The binder covered a largely hydrophobic surface on a NIL domain-containing protein from Cyanobacteriota, formed by β-strands, a neighbouring helix and nearby loops. Nothing described here was made or assayed: all structures and effects on binding are computed predictions.

Target sequence: MQASTTDDNRLTQKRIRIRIPKQYHQDPVISRLISDYNLTVNITAAILGGNANGDGWFDLELRGTIANIRRSLDYLNELDLEIWNDAETDGW

Starting binder, a 77-residue minibinder: SLVSRRAKERTLEVLAELYPEHAELFRGALENIREELDGEEFVAFVKFVARQLGLNDPEIMRRAVRRIREVLEEENQ

In silico complex, binder last:
């Protein structure tokens, strides 16, 4: 590991919670995180929202480079999904 | 009736057979369900997870659902 200019290539992990509406048909979101952003994804909690409002909630642990995690969060923000961070372990 | 822990474990065996490359992801999802589900809700949950994993083959999913329903029927006996 060299100078701070390589910080975006550093491996880290980030925990997020996402809400995927039941009628959401655009992307296989978890598959895209793994394949398009080179992340390792762990599902650490899951709720089917059928008895609440019909949405799926996932707590995900994302592992990968800081750059790829940032790109993936930009991707998730462009989707009509609710995302929020649980406690940060690295980065912002 | 509500889906038991044993029904979930047997379901994971079915999913590992039909989707071996995704067995660990299904395990995470099914082991970490934060609510009690009846059989139809559980089938819907598995389909929802499969969709998010990009598992698009309708023939495989139909076979998976049929076998999961058999598990649920047996565990409800």
């Amino acid at each position: 590991m060299q100078a701070s200019t390589t910080d975006d290539n550093r491996l880290t992990q980030k925990r997020i919670r996402i809400r995927i509406p039941k009628q959401y048909h655009q992307d296989p979101v978890i598959s895209r995180l793994i394949s398009d952003y080179n992340l390792t994804v762990n599902i650490t909690a899951a709720i089917l929202g059928g008895n609440a409002n019909g949405d799926g909630w996932f707590d995900l642990e994302l592992r990968g480079t800081i750059a790829n995690i940032r790109r993936s969060l930009d991707y998730l923000n462009e989707l009509d999904l609710e995302i929020w961070n649980d406690a940060e372990t690295d980065g912002w | 009736s509500l889906v038991s822990r044993r029904a979930k474990e047997r379901t994971l065996e079915v999913l590992a057979e039909l989707y071996p490359e995704h067995a660990e992801l299904f395990r995470g999802a099914l082991e970490n369900i934060r609510e009690e589900l009846d059989g139809e809700e559980f089938v819907a949950f598995v389909k929802f997870v499969a969709r998010q994993l990009g598992l698009n083959d309708p023939e495989i999913m139909r076979r998976a659902v049929r076998r999961i329903r058999e598990v649920l029927e047996e565990e409800n006996q």

In the starting model, the binder's second helix and the following loop ran along the target strand from Ile43 to Leu48. Its third helix lay against target Ile20, Ile30 and Phe58. All replacements were made in the binder, and each mutant was built from and compared with the current lead, initially the starting design.

## Mutant 1

Glu35 to Asp with Glu41 to Trp was predicted to destabilize the complex severely. Glu35, in the loop after helix 2, had rested against target Ile47 and Leu48 and hydrogen-bonded to the Leu48 backbone. Glu41, in helix 3, had only grazed target Leu48 and Asn51. No reliable binding mode emerged, so lost reach at 35 could not be separated from added bulk at 41.

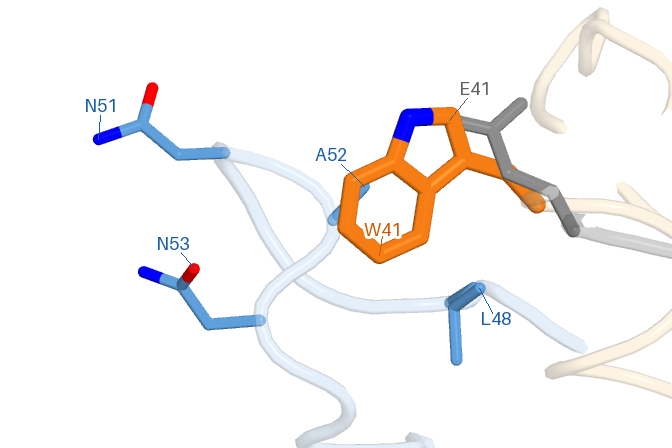
Glu41 to Trp near target Leu48, Asn51 and Ala52, with the old side chain gray, the new one orange and target residues blue. In every panel, a dashed line is a polar contact in that particular model; only those that persist from model to model count as bonds in the text.

## Mutant 2

With Ala29 to Ile and Arg51 to Thr, the modelled interaction became much weaker. Ile29, in helix 2, still met target Ile43, while position 51, in helix 3, shifted from target His25 to Gln26. Binder Asn32 lost its hydrogen bonds to the backbone of target Ile43 and Ala46, and its contact with Ala45. The branched isoleucine may have held helix 2 away from the strand.

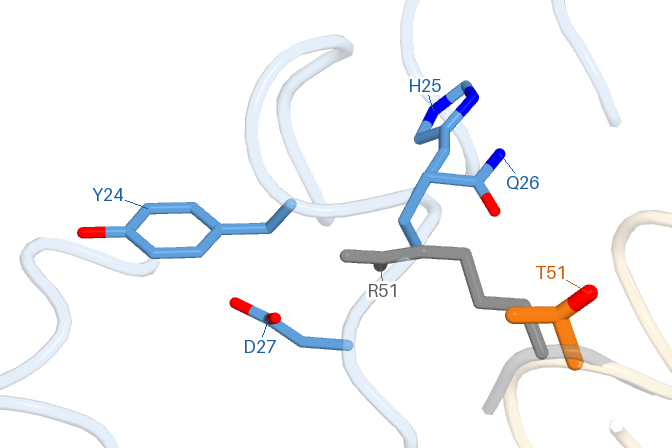
Arg51 to Thr beside target Tyr24, His25, Gln26 and Asp27.

## Mutant 3

Asn32 to Met plus Phe48 to Thr came out far behind in the prediction. Asn32 had tied helix 2 to the target strand, and Phe48, in helix 3, had lain against target Ile20, Gly56 and Phe58. The mutant could not be placed with confidence. Methionine lacks the hydrogen-bonding amide, and threonine offers much less nonpolar surface than a ring, so either could have contributed.

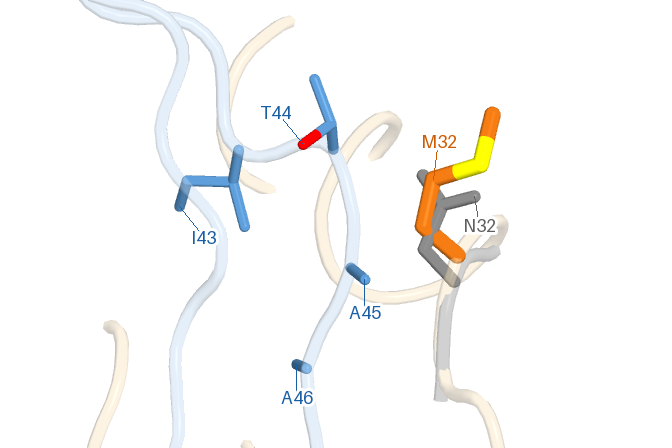
Asn32 to Met along target Ile43, Thr44, Ala45 and Ala46.

## Mutant 4

Glu35 to Asp, paired with Gly54 to Arg, was expected to hurt binding. Gly54, in the loop after helix 3, had only brushed target Pro28 and Ser31. The binder adopted a different pose, in which neither new residue held a steady target contact. Aspartate, one carbon shorter than glutamate, may have been unable to keep the hydrogen bond to the target Leu48 backbone.

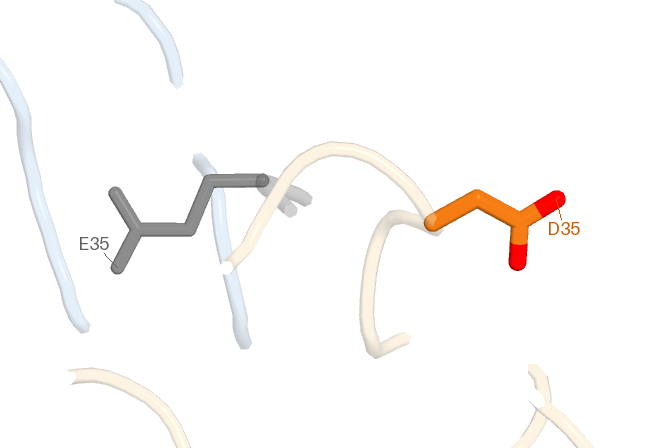
Glu35 to Asp, with the old binder laid onto the new pose and no target residue close enough to draw.

## Mutant 5

A large destabilization was predicted for Leu25 to Ala with Phe48 to Arg. Leu25, in helix 2, had covered target Ile43, and Phe48 had occupied the patch around target Ile20 and Phe58. No dependable pose was found. Trimming one hydrophobic side chain and bringing a charge to a nonpolar patch were both plausible causes.

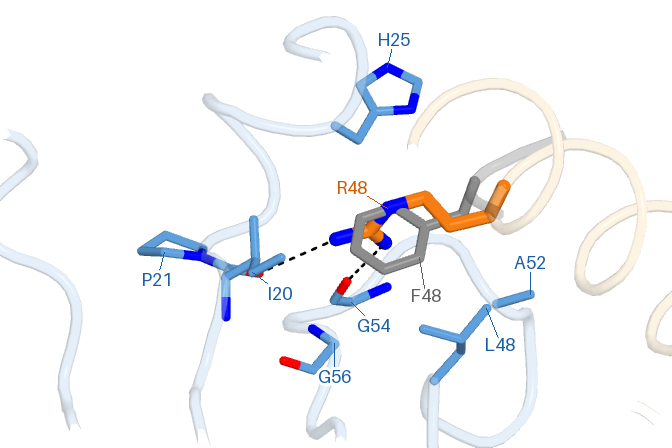
Phe48 to Arg among target Ile20, His25, Leu48 and Gly56.

## Mutant 6

Asn32 to Gly with Arg51 to Gly was predicted to stabilize the complex, and this mutant became the current lead. Gly32 gave up the asparagine's contacts with target Ile43, Thr44 and Ala45 but kept the main-chain hydrogen bond with Ala46, which needs no side chain. Position 51 left target His25 and only skimmed Asp27 and Pro28. Binder Gln52 gained contact with target Phe58. Removing the side chains may have let the helices settle more closely, although neither glycine was tried alone.

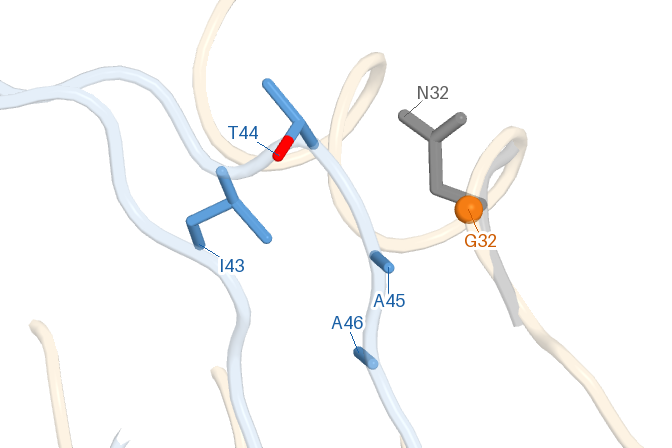
Asn32 to Gly opposite target Ile43, Thr44, Ala45 and Ala46.

## Mutant 7

The modelled interaction weakened sharply with Ala29 to Phe and Glu41 to Lys. Ala29 had sat against target Ile43, whereas Glu41 had no steady target contact in the current lead. The mutant had no trustworthy pose. As in mutant 2, crowding at position 29 was a likely cause, though the charge reversal at 41 could also have mattered.

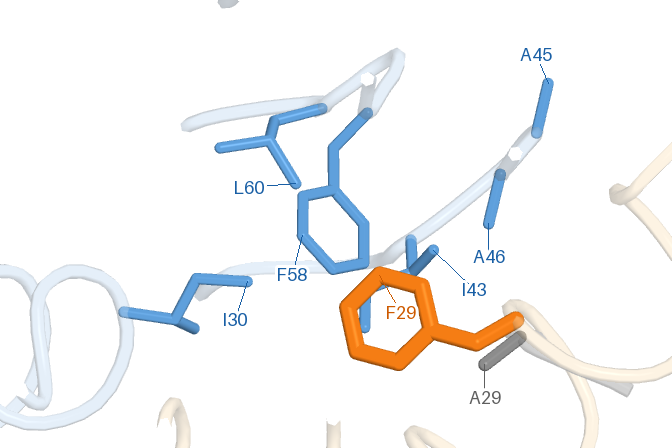
Ala29 to Phe, laid onto the earlier design's pose, near target Ile30, Ile43, Ala46 and Phe58.

## Mutant 8

Gly32 to Asn with Ile33 to Arg came out behind in the prediction. The restored asparagine touched target Thr44, but the main-chain bond from position 32 to target Ala46 was lost. In the loop, Ile33 had scarcely reached Ala46; Arg33 hydrogen-bonded to its backbone and leaned on target Ile47. Binder Phe45 also gained Ile47, while binder Arg34 lost its hold on target Ala45, Ala46 and Ile47. The new contacts apparently did not make up for those surrendered along the strand.

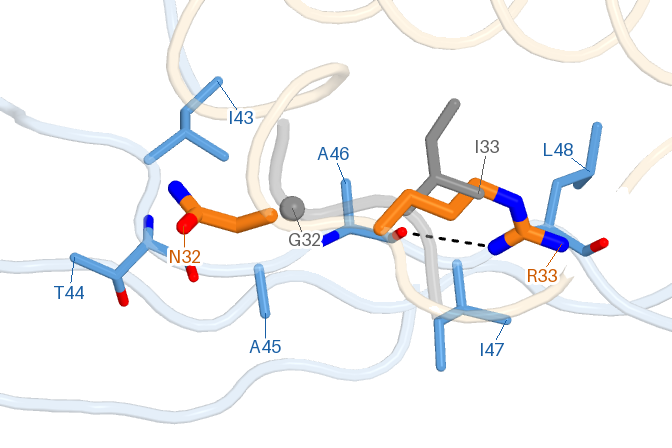
Gly32 to Asn and Ile33 to Arg along the target strand from Ile43 to Leu48.

## Mutant 9

Phe48 to Thr together with Gly54 to Leu was expected to hurt binding greatly. In the current lead, the Phe48 ring contacted target Ile20, His25, Leu48, Gly56 and Phe58, while Gly54 lay at the rim. Again no credible pose was obtained. The same result with different partners in mutants 3 and 5 pointed to loss of the ring as the likelier cause.

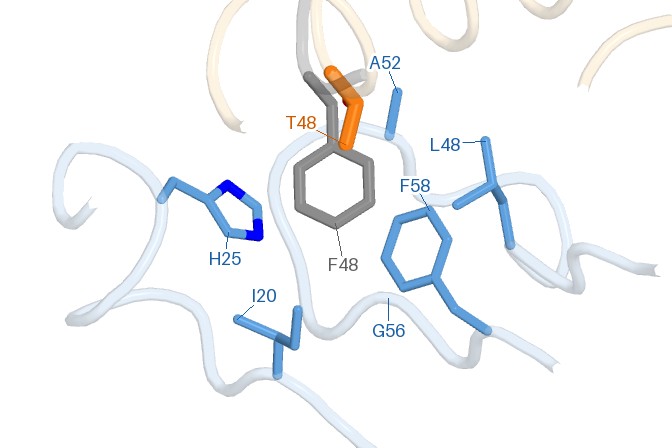
Phe48 to Thr within target Ile20, His25, Leu48, Gly56 and Phe58.

## Mutant 10

Phe45 to Leu and Gln52 to Asn, both in helix 3, were together predicted to destabilize the complex. Leu45 kept target Ala46 and added Ile47. Asn52 retained the main-chain bonds with target Ile30 and Ser31 and still touched Ile30 and Phe58. However, it lost glutamine's contact with target Ile20 and its hydrogen bonds to the Tyr24 and Asp27 backbone, probably for lack of reach. Binder Gly32 and Arg34 also lost their bonds with target Ala46.

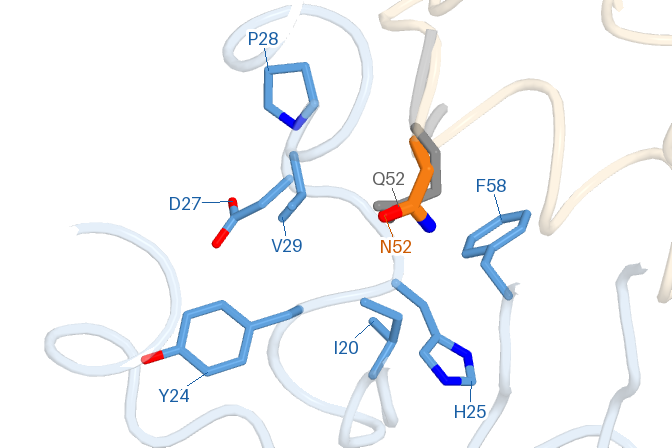
Gln52 to Asn near target Ile20, Tyr24, Asp27 and Phe58.

## Mutant 11

For Ala44 to Asp with Val49 to Pro, the prediction fell far behind the current lead. Both positions lay in helix 3, where Ala44 had grazed target Leu48 and Val49 had rested on target Phe58. No pose could be assigned with confidence. Proline lacks the backbone NH a helix needs and may have distorted this one, while aspartate put a charge near a leucine.

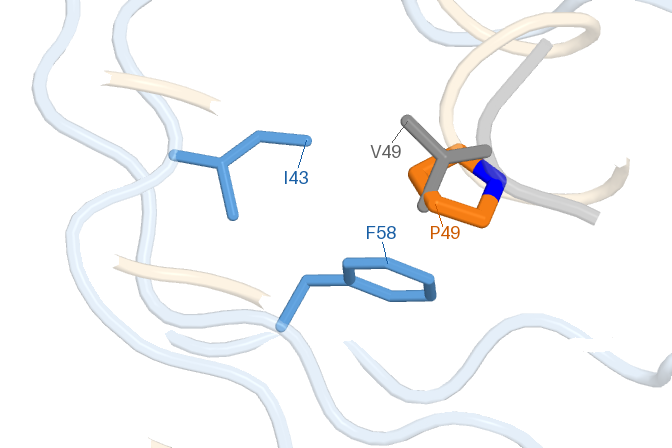
Val49 to Pro near target Ile43 and Phe58.

## Mutant 12

The modelled interaction became weaker with Ala44 to Leu and Gly54 to Glu. Both positions had been marginal contacts. Leu44 now reached target Ala52, and Glu54 lay against target Pro28 and Ser31, hydrogen-bonding to the serine. Binder Glu35 gained contact with target Leu48, but binder Gln52 lost Phe58. Gains at the rim may have cost some fit at the centre, although the contacts did not clearly explain the result.

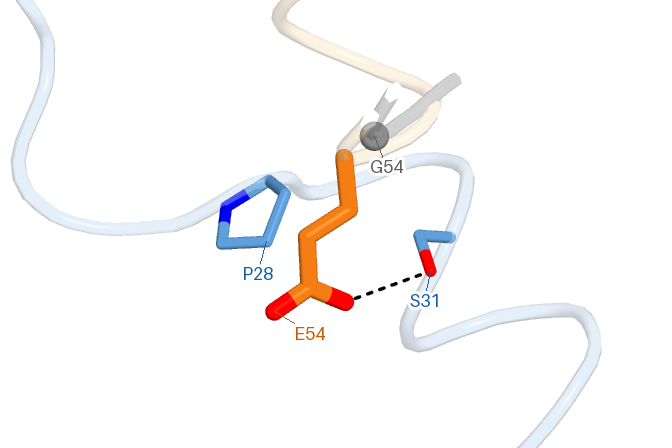
Gly54 to Glu beside target Pro28 and Ser31.

## Mutant 13

Glu21 to Asp with Glu35 to Gln was expected to help binding, and both replacements passed into the current lead. Loop position 21 had no steady target contact before or after. Gln35, like the glutamate, rested on target Ile47 and hydrogen-bonded to the Leu48 backbone. The unchanged contacts left the gain unexplained, but a neutral amide of the same length may be easier to bury beside nonpolar residues.

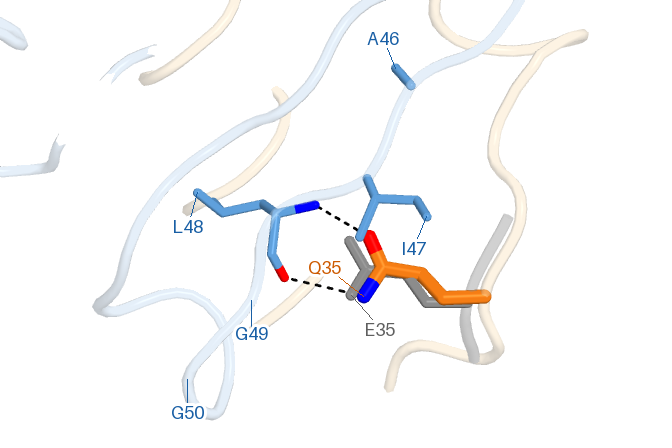
Glu35 to Gln beside target Ala46, Ile47, Leu48 and Gly49.

## Mutant 14

Arg34 to His with Gln35 to Asn was predicted to destabilize the complex. His34, in the loop, kept the main-chain bond with target Ala46 and the Ile47 contact, exchanging target Ala45 for Trp92. Asn35 still bonded to the target Leu48 backbone but rested on Leu48 instead of Ile47. With the aspartate mutants, this suggested that shorter side chains fit position 35 less well, though His34 may have shared the cost.

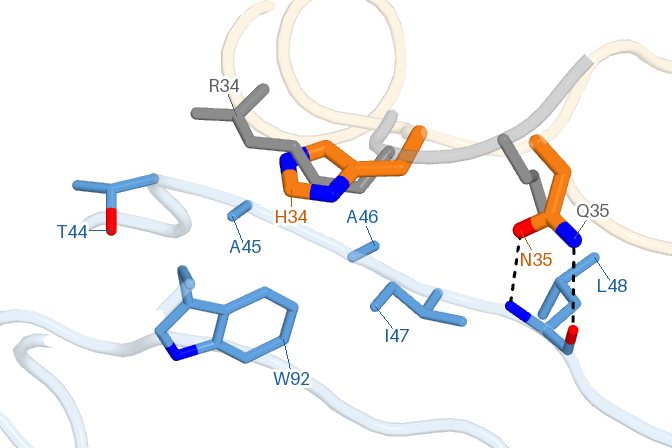
Arg34 to His and Gln35 to Asn near target Ala45, Ala46, Ile47, Leu48 and Trp92.

## Mutant 15

With Ala16 to Lys and Ile33 to Asn, the modelled interaction grew stronger, and the pair was carried forward as the current lead. Position 16, in helix 1, made no steady target contact in either form. Asn33 turned a glancing contact with target Ala46 into a hydrogen bond to its backbone. As in mutant 8, binder Phe45 gained target Ile47 and Arg34 let go of the strand, but here Gly32 kept its bond with Ala46. A compact polar residue next to the glycine may therefore suit this strand edge.

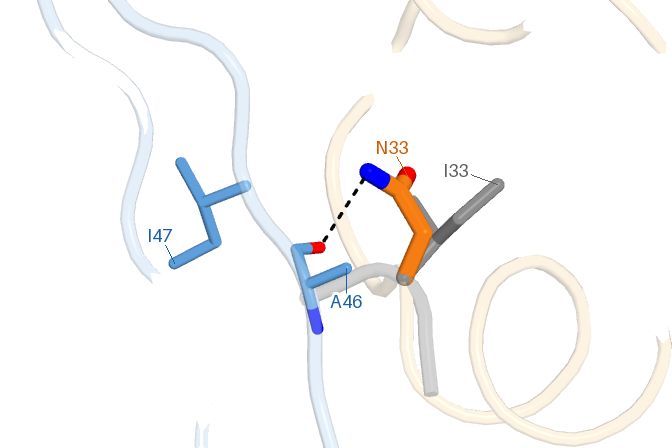
Ile33 to Asn beside target Ala46 and Ile47.

## Mutant 16

Gly32 to Lys plus Leu53 to Tyr was expected to hurt binding badly. Gly32 had bonded through its main chain with target Ala46, and Leu53, in helix 3, had covered target Ile30. The mutant yielded no reliable pose. Lysine may have obstructed the close approach to the strand, and the larger, more polar tyrosine may have fitted poorly against the isoleucine.

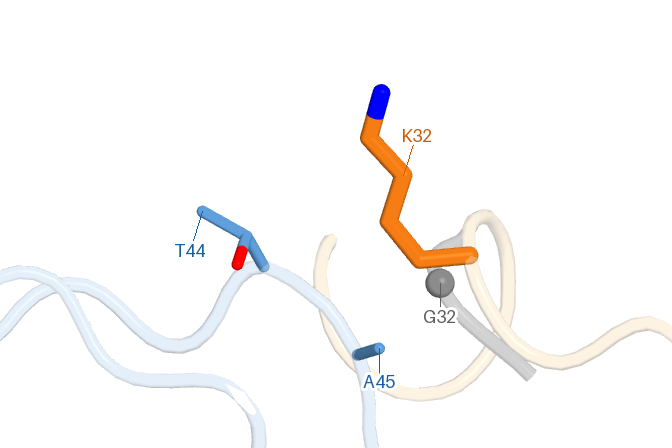
Gly32 to Lys next to target Thr44 and Ala45.

## Mutant 17

Gly28 to Ser and Ala29 to Trp, both in helix 2, came out far behind in the prediction. Gly28 had hardly touched target Ile43; Ser28 hydrogen-bonded to its backbone and to target Asn42. Trp29 remained against Ile43. However, binder Gly32 and Asn33 lost their bonds to target Ala46, and binder Glu41 lost a contact with target Ala52. As in mutant 2, a larger residue at 29 appeared to lever the binder off the strand.

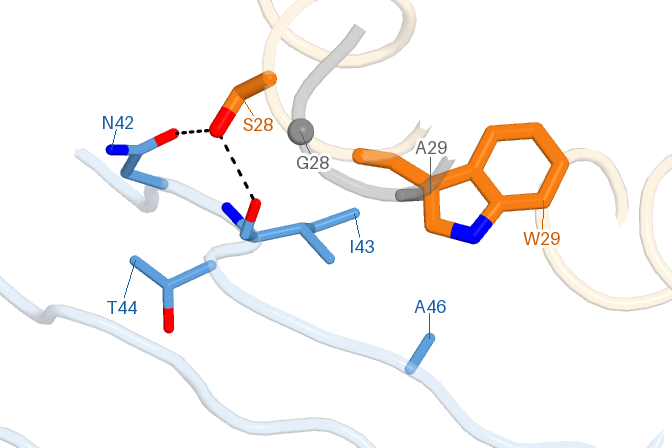
Gly28 to Ser and Ala29 to Trp near target Asn42, Ile43, Thr44 and Ala46.

## Mutant 18

Gly51 to Phe with Gly54 to Arg left the modelled interaction essentially unchanged, and the current lead was retained. Where the glycines had made only slight contact, Phe51 met target Gln26, and Arg54 lay against target Pro28 and Ser31, hydrogen-bonding to the serine but approaching the like charge of target Arg32. Binder Phe45 gained target Leu48, while binder Glu41 lost Ala52 and Gln52 lost Ile20. Gains and losses seemed to cancel.

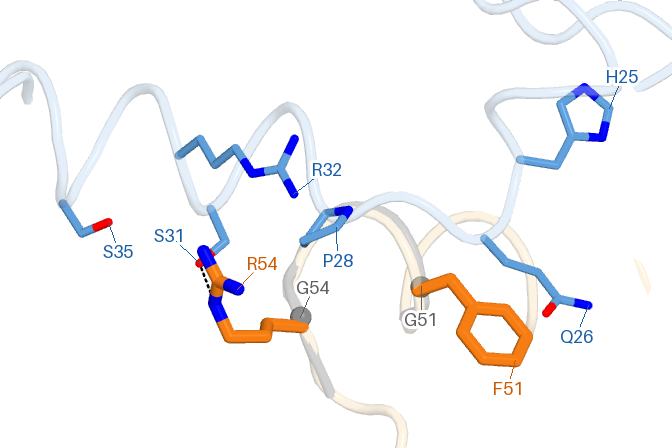
Gly51 to Phe and Gly54 to Arg near target Gln26, Pro28, Ser31 and Arg32.

## The final design

Mutant 15 was the best design overall, with a confidently modelled interface and much stronger predicted binding than the start. It carried Ala16 to Lys, Glu21 to Asp, Asn32 to Gly, Ile33 to Asn, Glu35 to Gln and Arg51 to Gly.

Final sequence: SLVSRRAKERTLEVLKELYPDHAELFRGALEGNRQELDGEEFVAFVKFVAGQLGLNDPEIMRRAVRRIREVLEEENQ

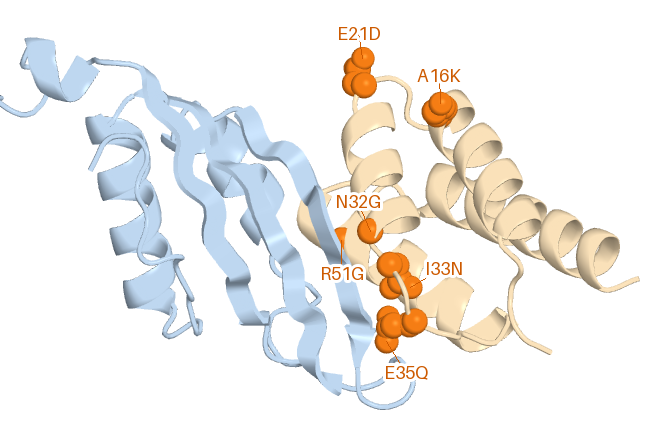
The final complex, with the target pale blue, the binder pale orange and side chains that differ from the start shown as orange spheres.

## What the predictions favored

Because replacements came in pairs, preferences at single positions remained inferences. On helix 3, the predictions favored an aromatic ring at binder position 48, against target Ile20, His25, Leu48, Gly56 and Phe58. Around it, hydrophobic Phe45, Val49 and Leu53 covered target Ala46 and Ile47, Phe58 and Ile30, respectively. Gln52 provided the length to reach target Ile20 and the backbone near Asp27, while its main chain bonded with Ile30 and Ser31.

Along the target strand, they favored close approach and hydrogen bonding to the backbone: Leu25 and a small Ala29 against target Ile43, glycine at 32 and asparagine at 33 bonding to Ala46, and a neutral glutamine at 35 reaching Leu48.

They disfavored bulk at binder position 29, long side chains at 32, shorter ones at 35 and 52, proline within helix 3 and, most consistently, loss of the ring at 48. Adding larger side chains at rim positions 44, 51 and 54 brought new contacts but no predicted gain.